Scientist: Which surface does this nanobody cover on its target, an NlpC/P60 domain-containing protein from Sphingomonadales?

The target is: MTGAELAIAASALVGTPFLLHGRDPRIGLDCIGVLEAAFRACGQKVTLPNGYSLRSRRLPALADLPAKLGLQEIPAPVVAGDVIIVRPSPCQHHLAIATAPGRFVHAHAGLRRVVEGPLLEDWPVIRQWRPHPIRN

The starting binder is: EVQLVESGGGLVQAGGSLRLSCAASGFDFSNSKGYWYRQAPGKQRVVVASINSGGSTLYSNSVKGRFTISRDNAKNTVYLQMNSLKPEDTAVYYCARLFYSFGGYTIHWGQGTQVTVSS

Here is the predicted structure of the unmutated complex.
Amino acid sequence: MTGAELAIAASALVGTPFLLHGRDPRIGLDCIGVLEAAFRACGQKVTLPNGYSLRSRRLPALADLPAKLGLQEIPAPVVAGDVIIVRPSPCQHHLAIATAPGRFVHAHAGLRRVVEGPLLEDWPVIRQWRPHPIRN
Amino acid sequence: EVQLVESGGGLVQAGGSLRLSCAASGFDFSNSKGYWYRQAPGKQRVVVASINSGGSTLYSNSVKGRFTISRDNAKNTVYLQMNSLKPEDTAVYYCARLFYSFGGYTIHWGQGTQVTVSS
């Protein structure tokens, strides 16, 4: 699975209703649900737990996502398929999938749907991960 | 077998219009979400427009106001009306249809149709 494939799958979810803890793209998704659904659409058999909390001062049980999903930390400019975590406020984390430099798919609770667009420039990016082609 | 066949691409001068069609066969797509993606040379394939089964539409900012996606479920066809074309719209345009499955989805792709906008 490539970052380009992940970005294409994620862009197809735009317009899906927001649903806290949602994991079914027909019904509704939260931001972890977007990641899970997009990975599954790329042929990855993955189930992400509902216990992830994005409302925390710490970056909680997301630390094992890179290993579970075949992601690597990347200190380079954002490209399509990068998974980023931003911190809009001290107690809030937000996950998005890049579709292009400066454009991201994410589940937006306020707009009640999955959207694509820029994130606010003043939101610190605290993690940037890139899909690893799995070779066996 | 599911098949999506795009048509209506070609060469057009800037400011012109084209209408793309995507006819589906092998399955009833009336309950699927329809898309147009495009891929310019050397660029990522990106979504341009989508239309859900109920007819609600979404557009990328780069085409909003110029392109119109529509569907005709009786003909199993999705359309893209492209007006006020610009050279930056030059790309291969792909029709896609999304099918939901238990807990997931799949995307079926057409072969693509070339659109070239000359200045």
């Amino acid at each position: 699975m490539t970052g380009a494939e992940l970005a294409i799958a994620a862009s197809a979810l735009v317009g899906t209703p927001f649903l806290l803890h949602g994991r079914d793209p027909r019904i509704g998704l939260d931001c972890i649900g977007v990641l899970e659904a997009a990975f599954r659409a790329c042929g990855q058999k993955v189930t992400l737990p509902n216990g992830y909390s994005l409302r925390s001062r710490r970056l909680p049980a997301l630390a094992d996502l890179p290993a579970k999903l075949g992601l690597q930390e990347i200190p380079a400019p954002v490209v399509a398929g990068d998974v980023i975590i931003v911190r809009p406020s001290p107690c809030q984390h937000h996950l998005a999938i890049a579709t292009a430099p400066g454009r991201f798919v994410h589940a937006h609770a306020g707009l009640r749907r999955v959207v694509e667009g820029p994130l606010l420039e003043d939101w610190p990016v605290i993690r940037q991960w890139r899909p690893h082609p799995i070779r066996n | 077998e599911v098949q999506l066949v795009e048509s209506g691409g070609g060469l057009v001068q800037a400011g012109g219009s084209l209408r793309l069609s995507c006819a589906a066969s092998g399955f009833d797509f009336s309950n699927s979400k329809g898309y147009w993606y495009r891929q310019a040379p050397g660029k990522q394939r990106v979504v341009v427009a989508s239309i859900n089964s109920g007819g609600s539409t979404l557009y990328s900012n780069s085409v909003k106001g110029r392109f119109t996606i529509s569907r005709d479920n009786a003909k199993n066809t999705v359309y893209l009306q492209m007006n006020s074309l610009k050279p930056e719209d030059t790309a291969v345009y792909y029709c896609a249809r999304l099918f939901y499955s238990f807990g997931g989805y799949t995307i079926h792709w057409g072969q693509g149709t070339q659109v070239t906008v000359s200045s």

Colleague: It covers an alanine-rich helix near the target's N-terminus, including Ile8, Ala9 and Ala12, a second helix bearing Ala37 and Ala41, and a loop containing Pro25 and Arg26. Both CDR loops and framework residues of the binder take part. Every structure and binding effect we discuss is predicted by computation, not measured. Numbering is sequential along each chain, with no antibody scheme.

Scientist: Call the best design so far the baseline. What happens with Tyr105 to Ile, in the binder's CDR3?

Colleague: The mutant is far inferior by the score. Tyr105 hydrogen-bonds to the backbone of target Ala9 and rests against Leu13, Pro25, Ala37 and Ala41. Isoleucine has neither the ring nor the hydroxyl, and no reliable binding arrangement emerges.

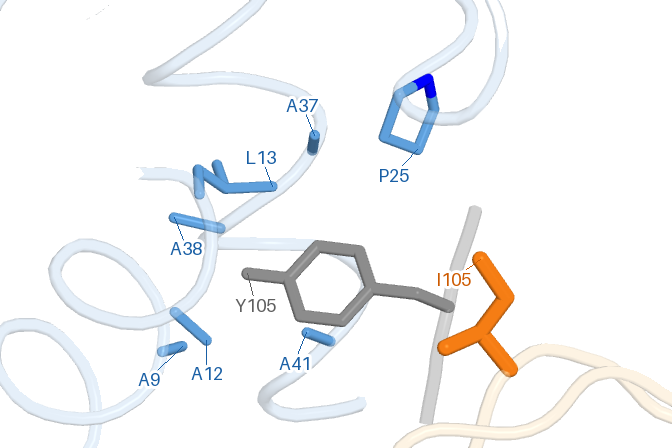
Tyr105 to Ile overlaid on the baseline pose, with the old side chain gray, the new one orange, and target residues including Ala9, Leu13 and Pro25 blue. Dashes in these pictures mark polar contacts in a single prediction; only those that persist from model to model count as bonds in the text.

Scientist: And Gly103 to Trp, in the same loop?

Colleague: The predicted effect is negative. Gly103 only grazes target Arg23, Asp24, Pro25 and Arg40. With tryptophan the binder's placement becomes uncertain, perhaps because this edge cannot accommodate a large ring.

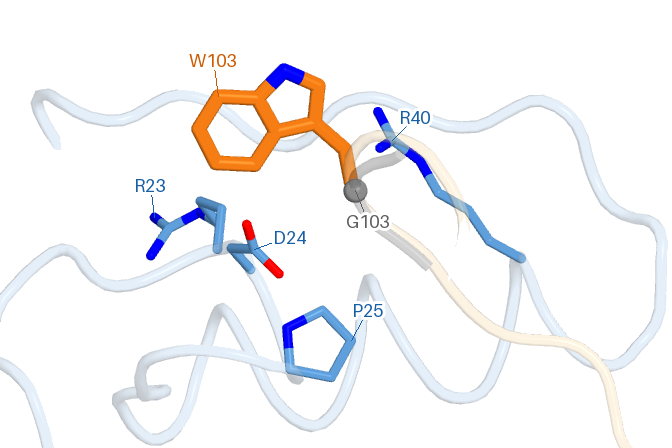
Gly103 to Trp, with target Arg23, Asp24, Pro25 and Arg40.

Scientist: What about Tyr100 to Gln, also in CDR3?

Colleague: That is much inferior by the score. Tyr100 lies against target Pro25 and Arg26, and both proline and arginine pair well with aromatic faces. Flexible, polar glutamine offers no comparable surface, which may be why the complex cannot be modelled with confidence.

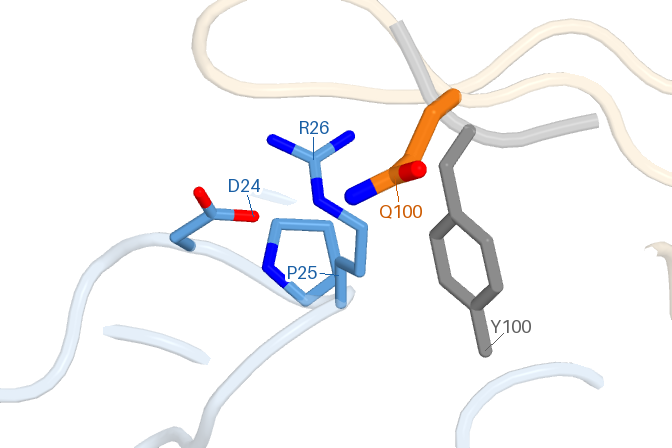
Tyr100 to Gln on the baseline pose, near target Asp24, Pro25 and Arg26.

Scientist: How does Tyr100 to Thr compare with the baseline?

Colleague: Its predicted effect is strongly negative. Threonine has a hydroxyl, but is probably too short to cover target Pro25 and Arg26 as tyrosine does. The mutant has no dependable pose.

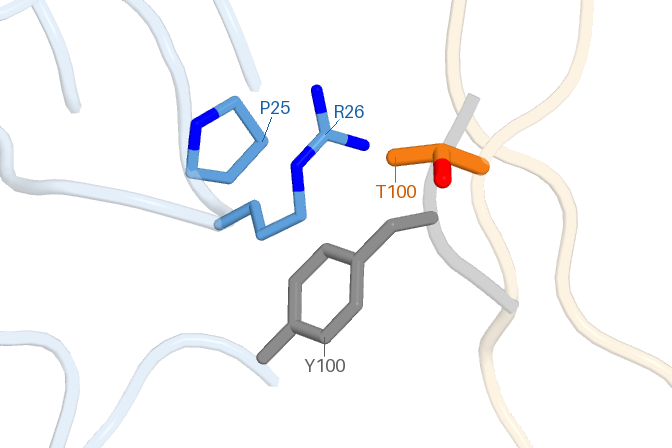
Tyr100 to Thr on the baseline pose, beside target Pro25 and Arg26.

Scientist: Suppose we change Phe102 to Gly in CDR3?

Colleague: This mutant is superior by the score and becomes the baseline. Neither residue touches the target consistently. Elsewhere, binder Gln44 loses its hydrogen bond to the backbone of target Ala4 and its contact with Ala80, so the contacts don't explain the gain. Glycine might let the loop turn more easily.

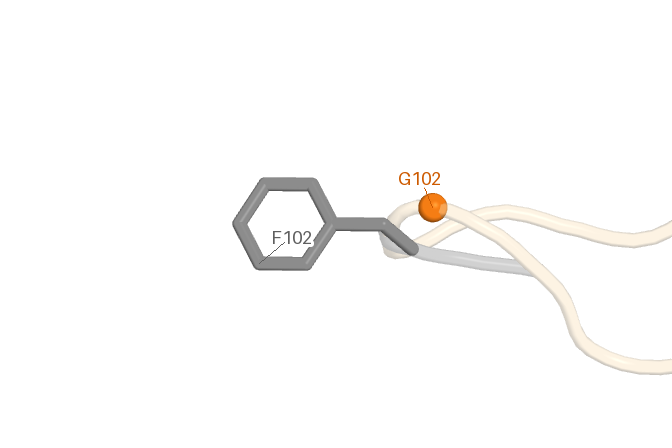
Phe102 to Gly, with no target residue near enough to be drawn.

Scientist: With Gly102 carried forward, what does Tyr105 to Thr do?

Colleague: It has a large negative predicted effect, and the binder's position is unresolved. Threonine's hydroxyl sits close to the main chain, so it probably cannot reach target Ala9, while the space the ring fills between the helices would be left open.

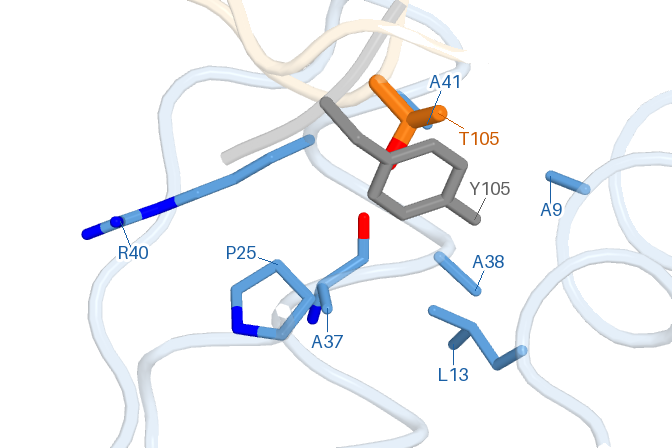
Tyr105 to Thr on the baseline pose, among target Ala9, Leu13, Pro25, Ala37 and Ala41.

Scientist: And next door in the binder, Gly104 to Arg?

Colleague: By the score, it is far inferior. Gly104 brushes target Pro25, whereas the arginine mutant yields no trustworthy complex. A long, charged side chain may crowd the interface or disturb a bend that glycine permits.

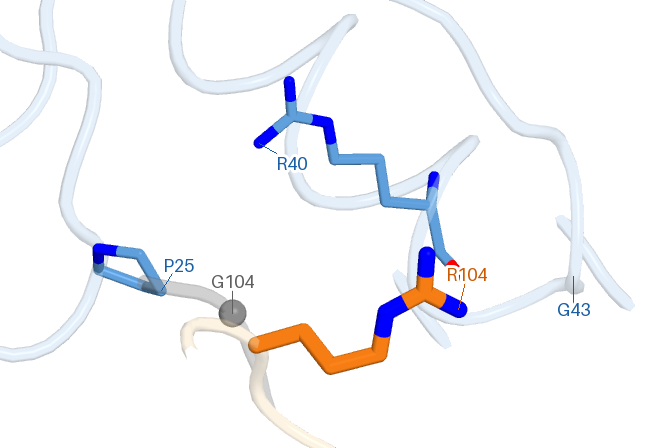
Gly104 to Arg on the baseline pose, with target Pro25, Arg40 and Gly43.

Scientist: What comes of Tyr105 to Leu?

Colleague: A strongly negative predicted effect, with no settled pose. Leucine is chemically suited to nonpolar neighbors such as target Leu13 and Ala37, but lacks tyrosine's flat shape and cannot make its hydrogen bond to Ala9. Hydrophobicity alone seems insufficient.

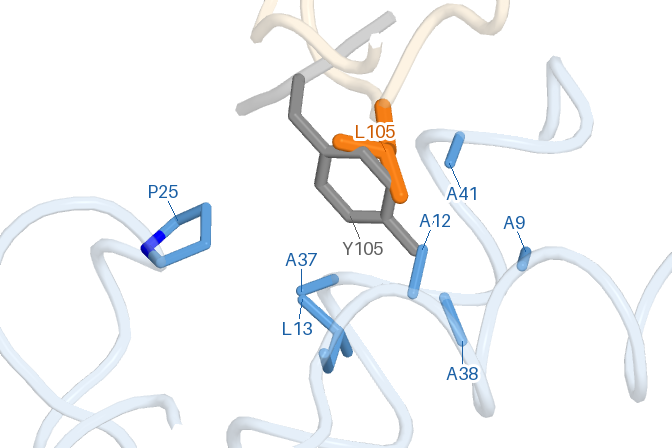
Tyr105 to Leu on the baseline pose, among target Ala9, Leu13, Pro25 and Ala37.

Scientist: And Tyr105 to Arg?

Colleague: It is far inferior by the score, and its placement is unreliable. Arginine has length and can donate hydrogen bonds, but it would bring a charge among target Leu13, Pro25, Ala37 and Ala41. That is probably costly where a neutral ring sits in the baseline.

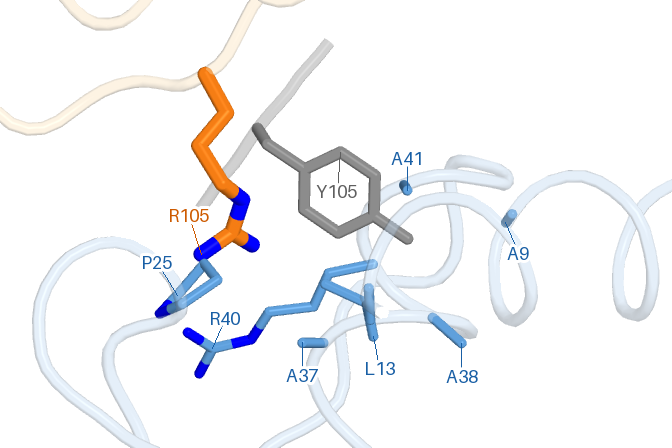
Tyr105 to Arg on the baseline pose, with target Ala9, Leu13, Pro25 and Arg40.

Scientist: Turning to CDR1, how does Lys33 to Met fare?

Colleague: The predicted effect is sharply negative. In this baseline, Lys33 hydrogen-bonds to the backbone of target Val14. Methionine is similarly slender but lacks the amino group, which may explain why no convincing complex appears.

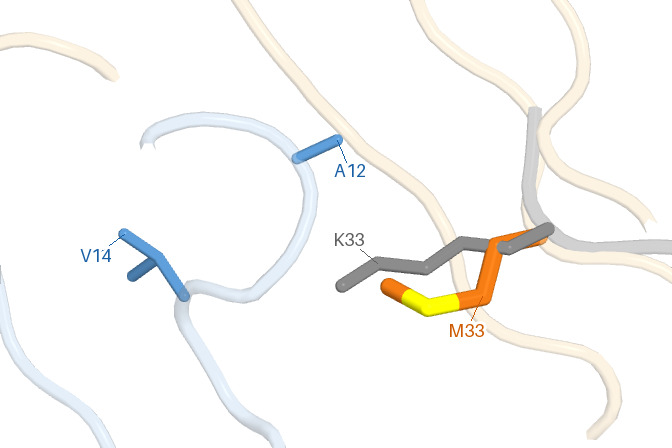
Lys33 to Met on the baseline pose, near target Ala12 and Val14.

Scientist: What about the nearby substitution Tyr35 to Trp?

Colleague: That mutant is much inferior by the score. Tyr35, in CDR1, both presses against target Ala12 and hydrogen-bonds to its backbone. Tryptophan is wider and holds its donor in a different place, so it probably cannot do both jobs. Its pose is uncertain.

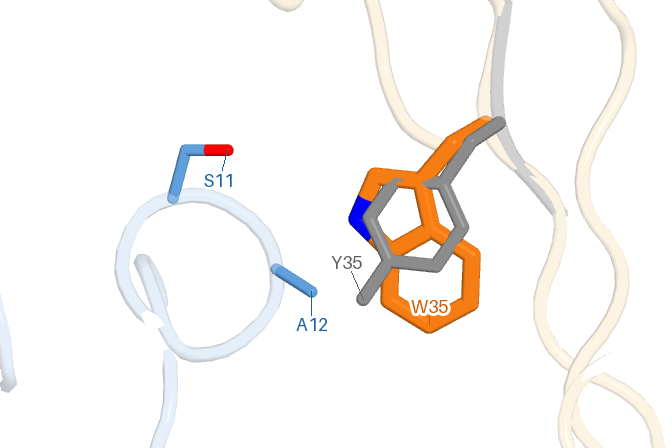
Tyr35 to Trp on the baseline pose, beside target Ser11 and Ala12.

Scientist: Back in CDR3, what does Ile107 to Leu give?

Colleague: A large positive predicted effect, making it the new baseline. Both side chains lie against target Ala12. Binder Gln44 regains its hydrogen bond to the backbone of target Ala4 and its contact with Ala80, while binder Leu98 loses contact with target Ala12. Leucine branches farther from the main chain than isoleucine, which may seat the binder better along the helix, though the local contact alone doesn't explain so large a gain.

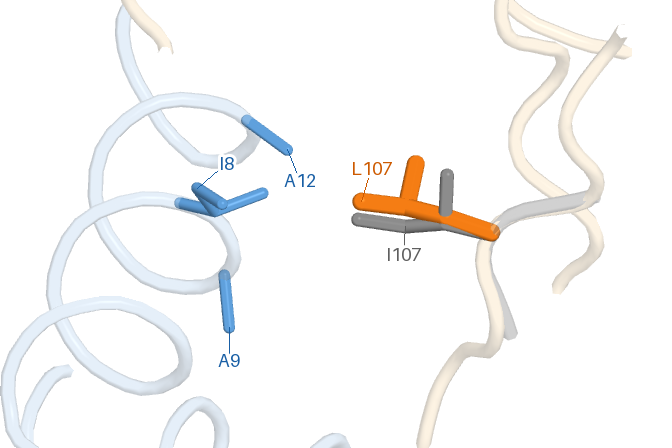
Ile107 to Leu, with target Ile8, Ala9 and Ala12.

Scientist: With Gly102 and Leu107 in the binder, what about Tyr100 to Phe?

Colleague: It is far inferior by the score. Phenylalanine keeps the ring that meets target Pro25 and Arg26, yet gives no reliable pose. The hydroxyl therefore seems to matter, although Tyr100 shows no hydrogen bond to the target that would explain why.

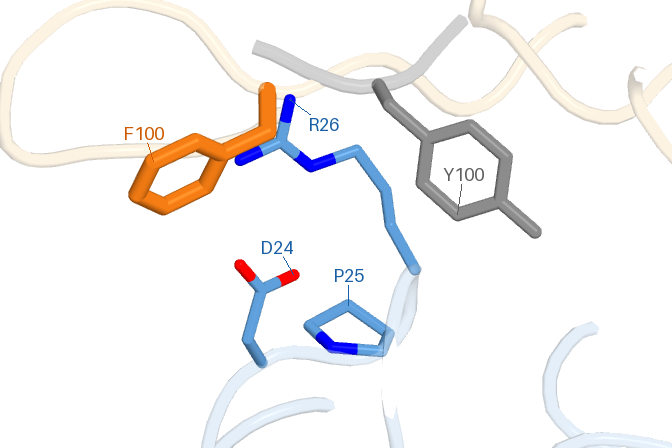
Tyr100 to Phe, with target Asp24, Pro25 and Arg26.

Scientist: How does Tyr35 to Asn turn out?

Colleague: Its predicted effect is strongly negative, and the binding arrangement is unclear. Asparagine can form hydrogen bonds, but is probably too short to replace tyrosine's bond and packing at target Ala12.

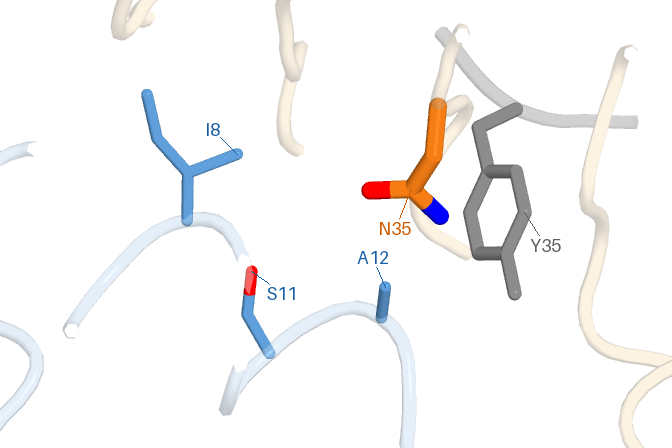
Tyr35 to Asn, with target Ile8, Ser11 and Ala12.

Scientist: And Gly104 to Ala?

Colleague: The mutant is inferior by the score, by a wide margin. Glycine only skims target Pro25, yet adding a methyl group leaves the complex unresolved. That suggests either very little room or a backbone shape that needs glycine.

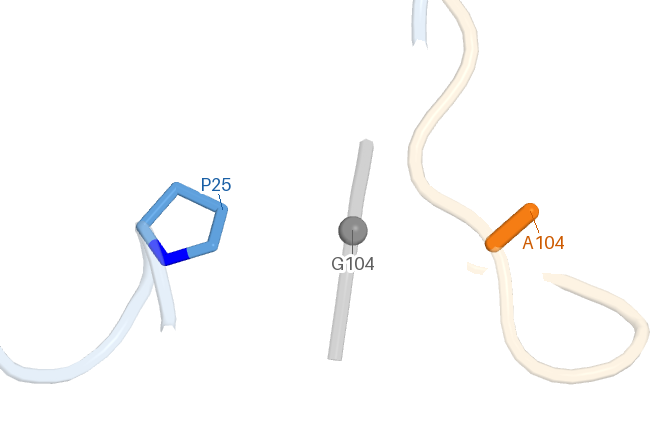
Gly104 to Ala on the baseline pose, beside target Pro25.

Scientist: What does Tyr105 to Val do?

Colleague: The predicted effect is large and negative, with no dependable placement. Short, branched valine presumably cannot span target Leu13, Pro25, Ala37 and Ala41 as tyrosine does, and its side chain offers no donor to Ala9.

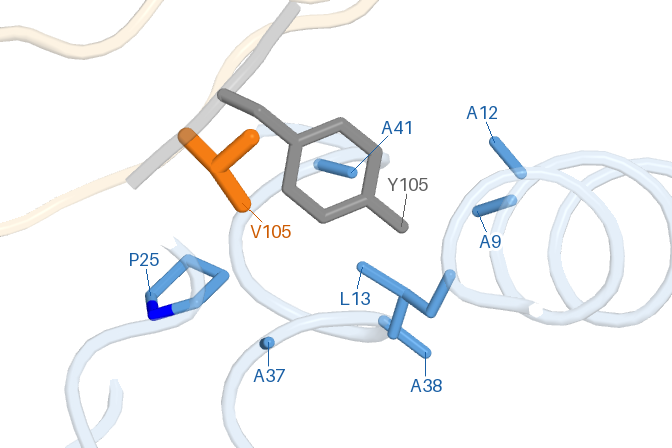
Tyr105 to Val, among target Ala9, Leu13, Pro25, Ala37 and Ala41.

Scientist: What about Gly104 to Arg now that the baseline carries Leu107?

Colleague: It is far inferior by the score here too. The light touch on target Pro25 gives way to an uncertain pose. Given the alanine result, the likely problem is having a side chain at all, more than its charge.

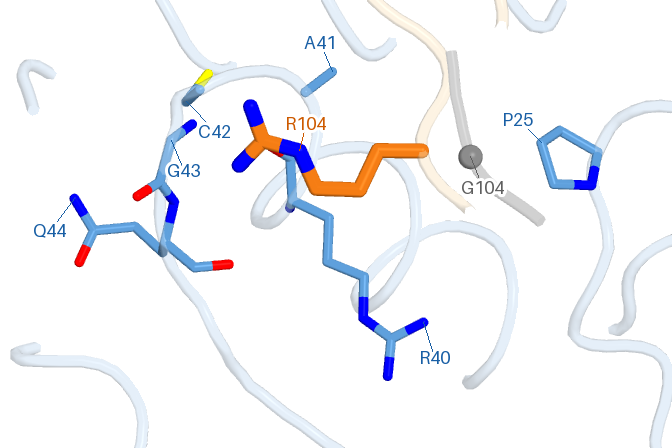
Gly104 to Arg on the baseline pose, near target Pro25, Arg40, Ala41 and Cys42.

Scientist: And Tyr35 to His?

Colleague: The predicted effect is strongly negative. Histidine keeps both the packing and the backbone hydrogen bond at target Ala12, but the binder shifts. Its Tyr105 gains contact with target Arg40, while its Gln44 loses the hydrogen bond to target Ala4 and the packing against Ala4 and Ala80. The shorter side chain may preserve its local bond by pulling the binder out of position elsewhere.

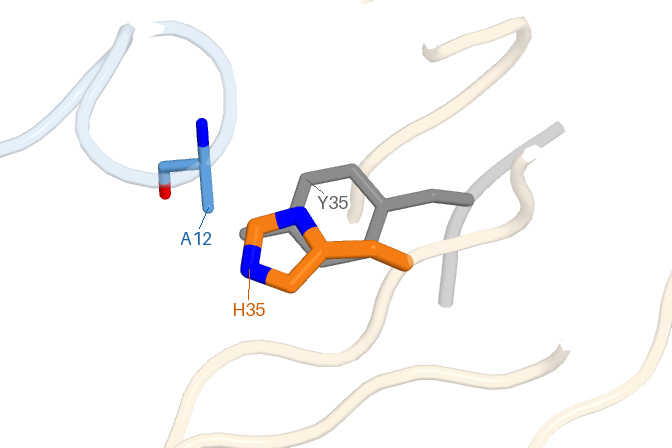
Tyr35 to His, beside target Ala12.

Scientist: Which design is best overall?

Colleague: The one combining Phe102 to Gly with Ile107 to Leu. It is far superior to the start by the score, and its interface is predicted with confidence.

Its sequence is: EVQLVESGGGLVQAGGSLRLSCAASGFDFSNSKGYWYRQAPGKQRVVVASINSGGSTLYSNSVKGRFTISRDNAKNTVYLQMNSLKPEDTAVYYCARLFYSGGGYTLHWGQGTQVTVSS

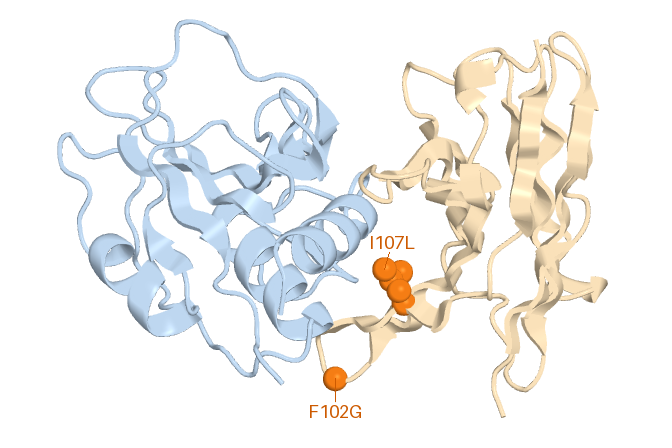
The whole final complex, with the target pale blue, the binder pale orange and the side chains that differ from the start as orange spheres.

Scientist: So what does this target want from a binder?

Colleague: The predictions favor side chains that cover its small nonpolar residues while hydrogen-bonding to its backbone. Binder Tyr35 does this at target Ala12, and binder Tyr105 reaches target Ala9 while packing between the helices. Binder Tyr100 covers target Pro25 and Arg26, where even phenylalanine falls short.

The binder's framework adds support, though no mutant tests it: Tyr37, Arg45 and Trp109 surround target Ile8, Val47 meets target Ser11, and Gln44 reaches target Ala4 and Ala80. In CDR2, Leu58 covers target Val14.

Within CDR3, the predictions prefer leucine to isoleucine at 107, and glycine at 102, 103 and 104 over the alternatives tried. They also prefer Lys33 to methionine, although it is not among the final design's steady contacts. They argue against replacing the tyrosines at 35, 100 and 105, adding bulk at 103, or placing even a small side chain at 104.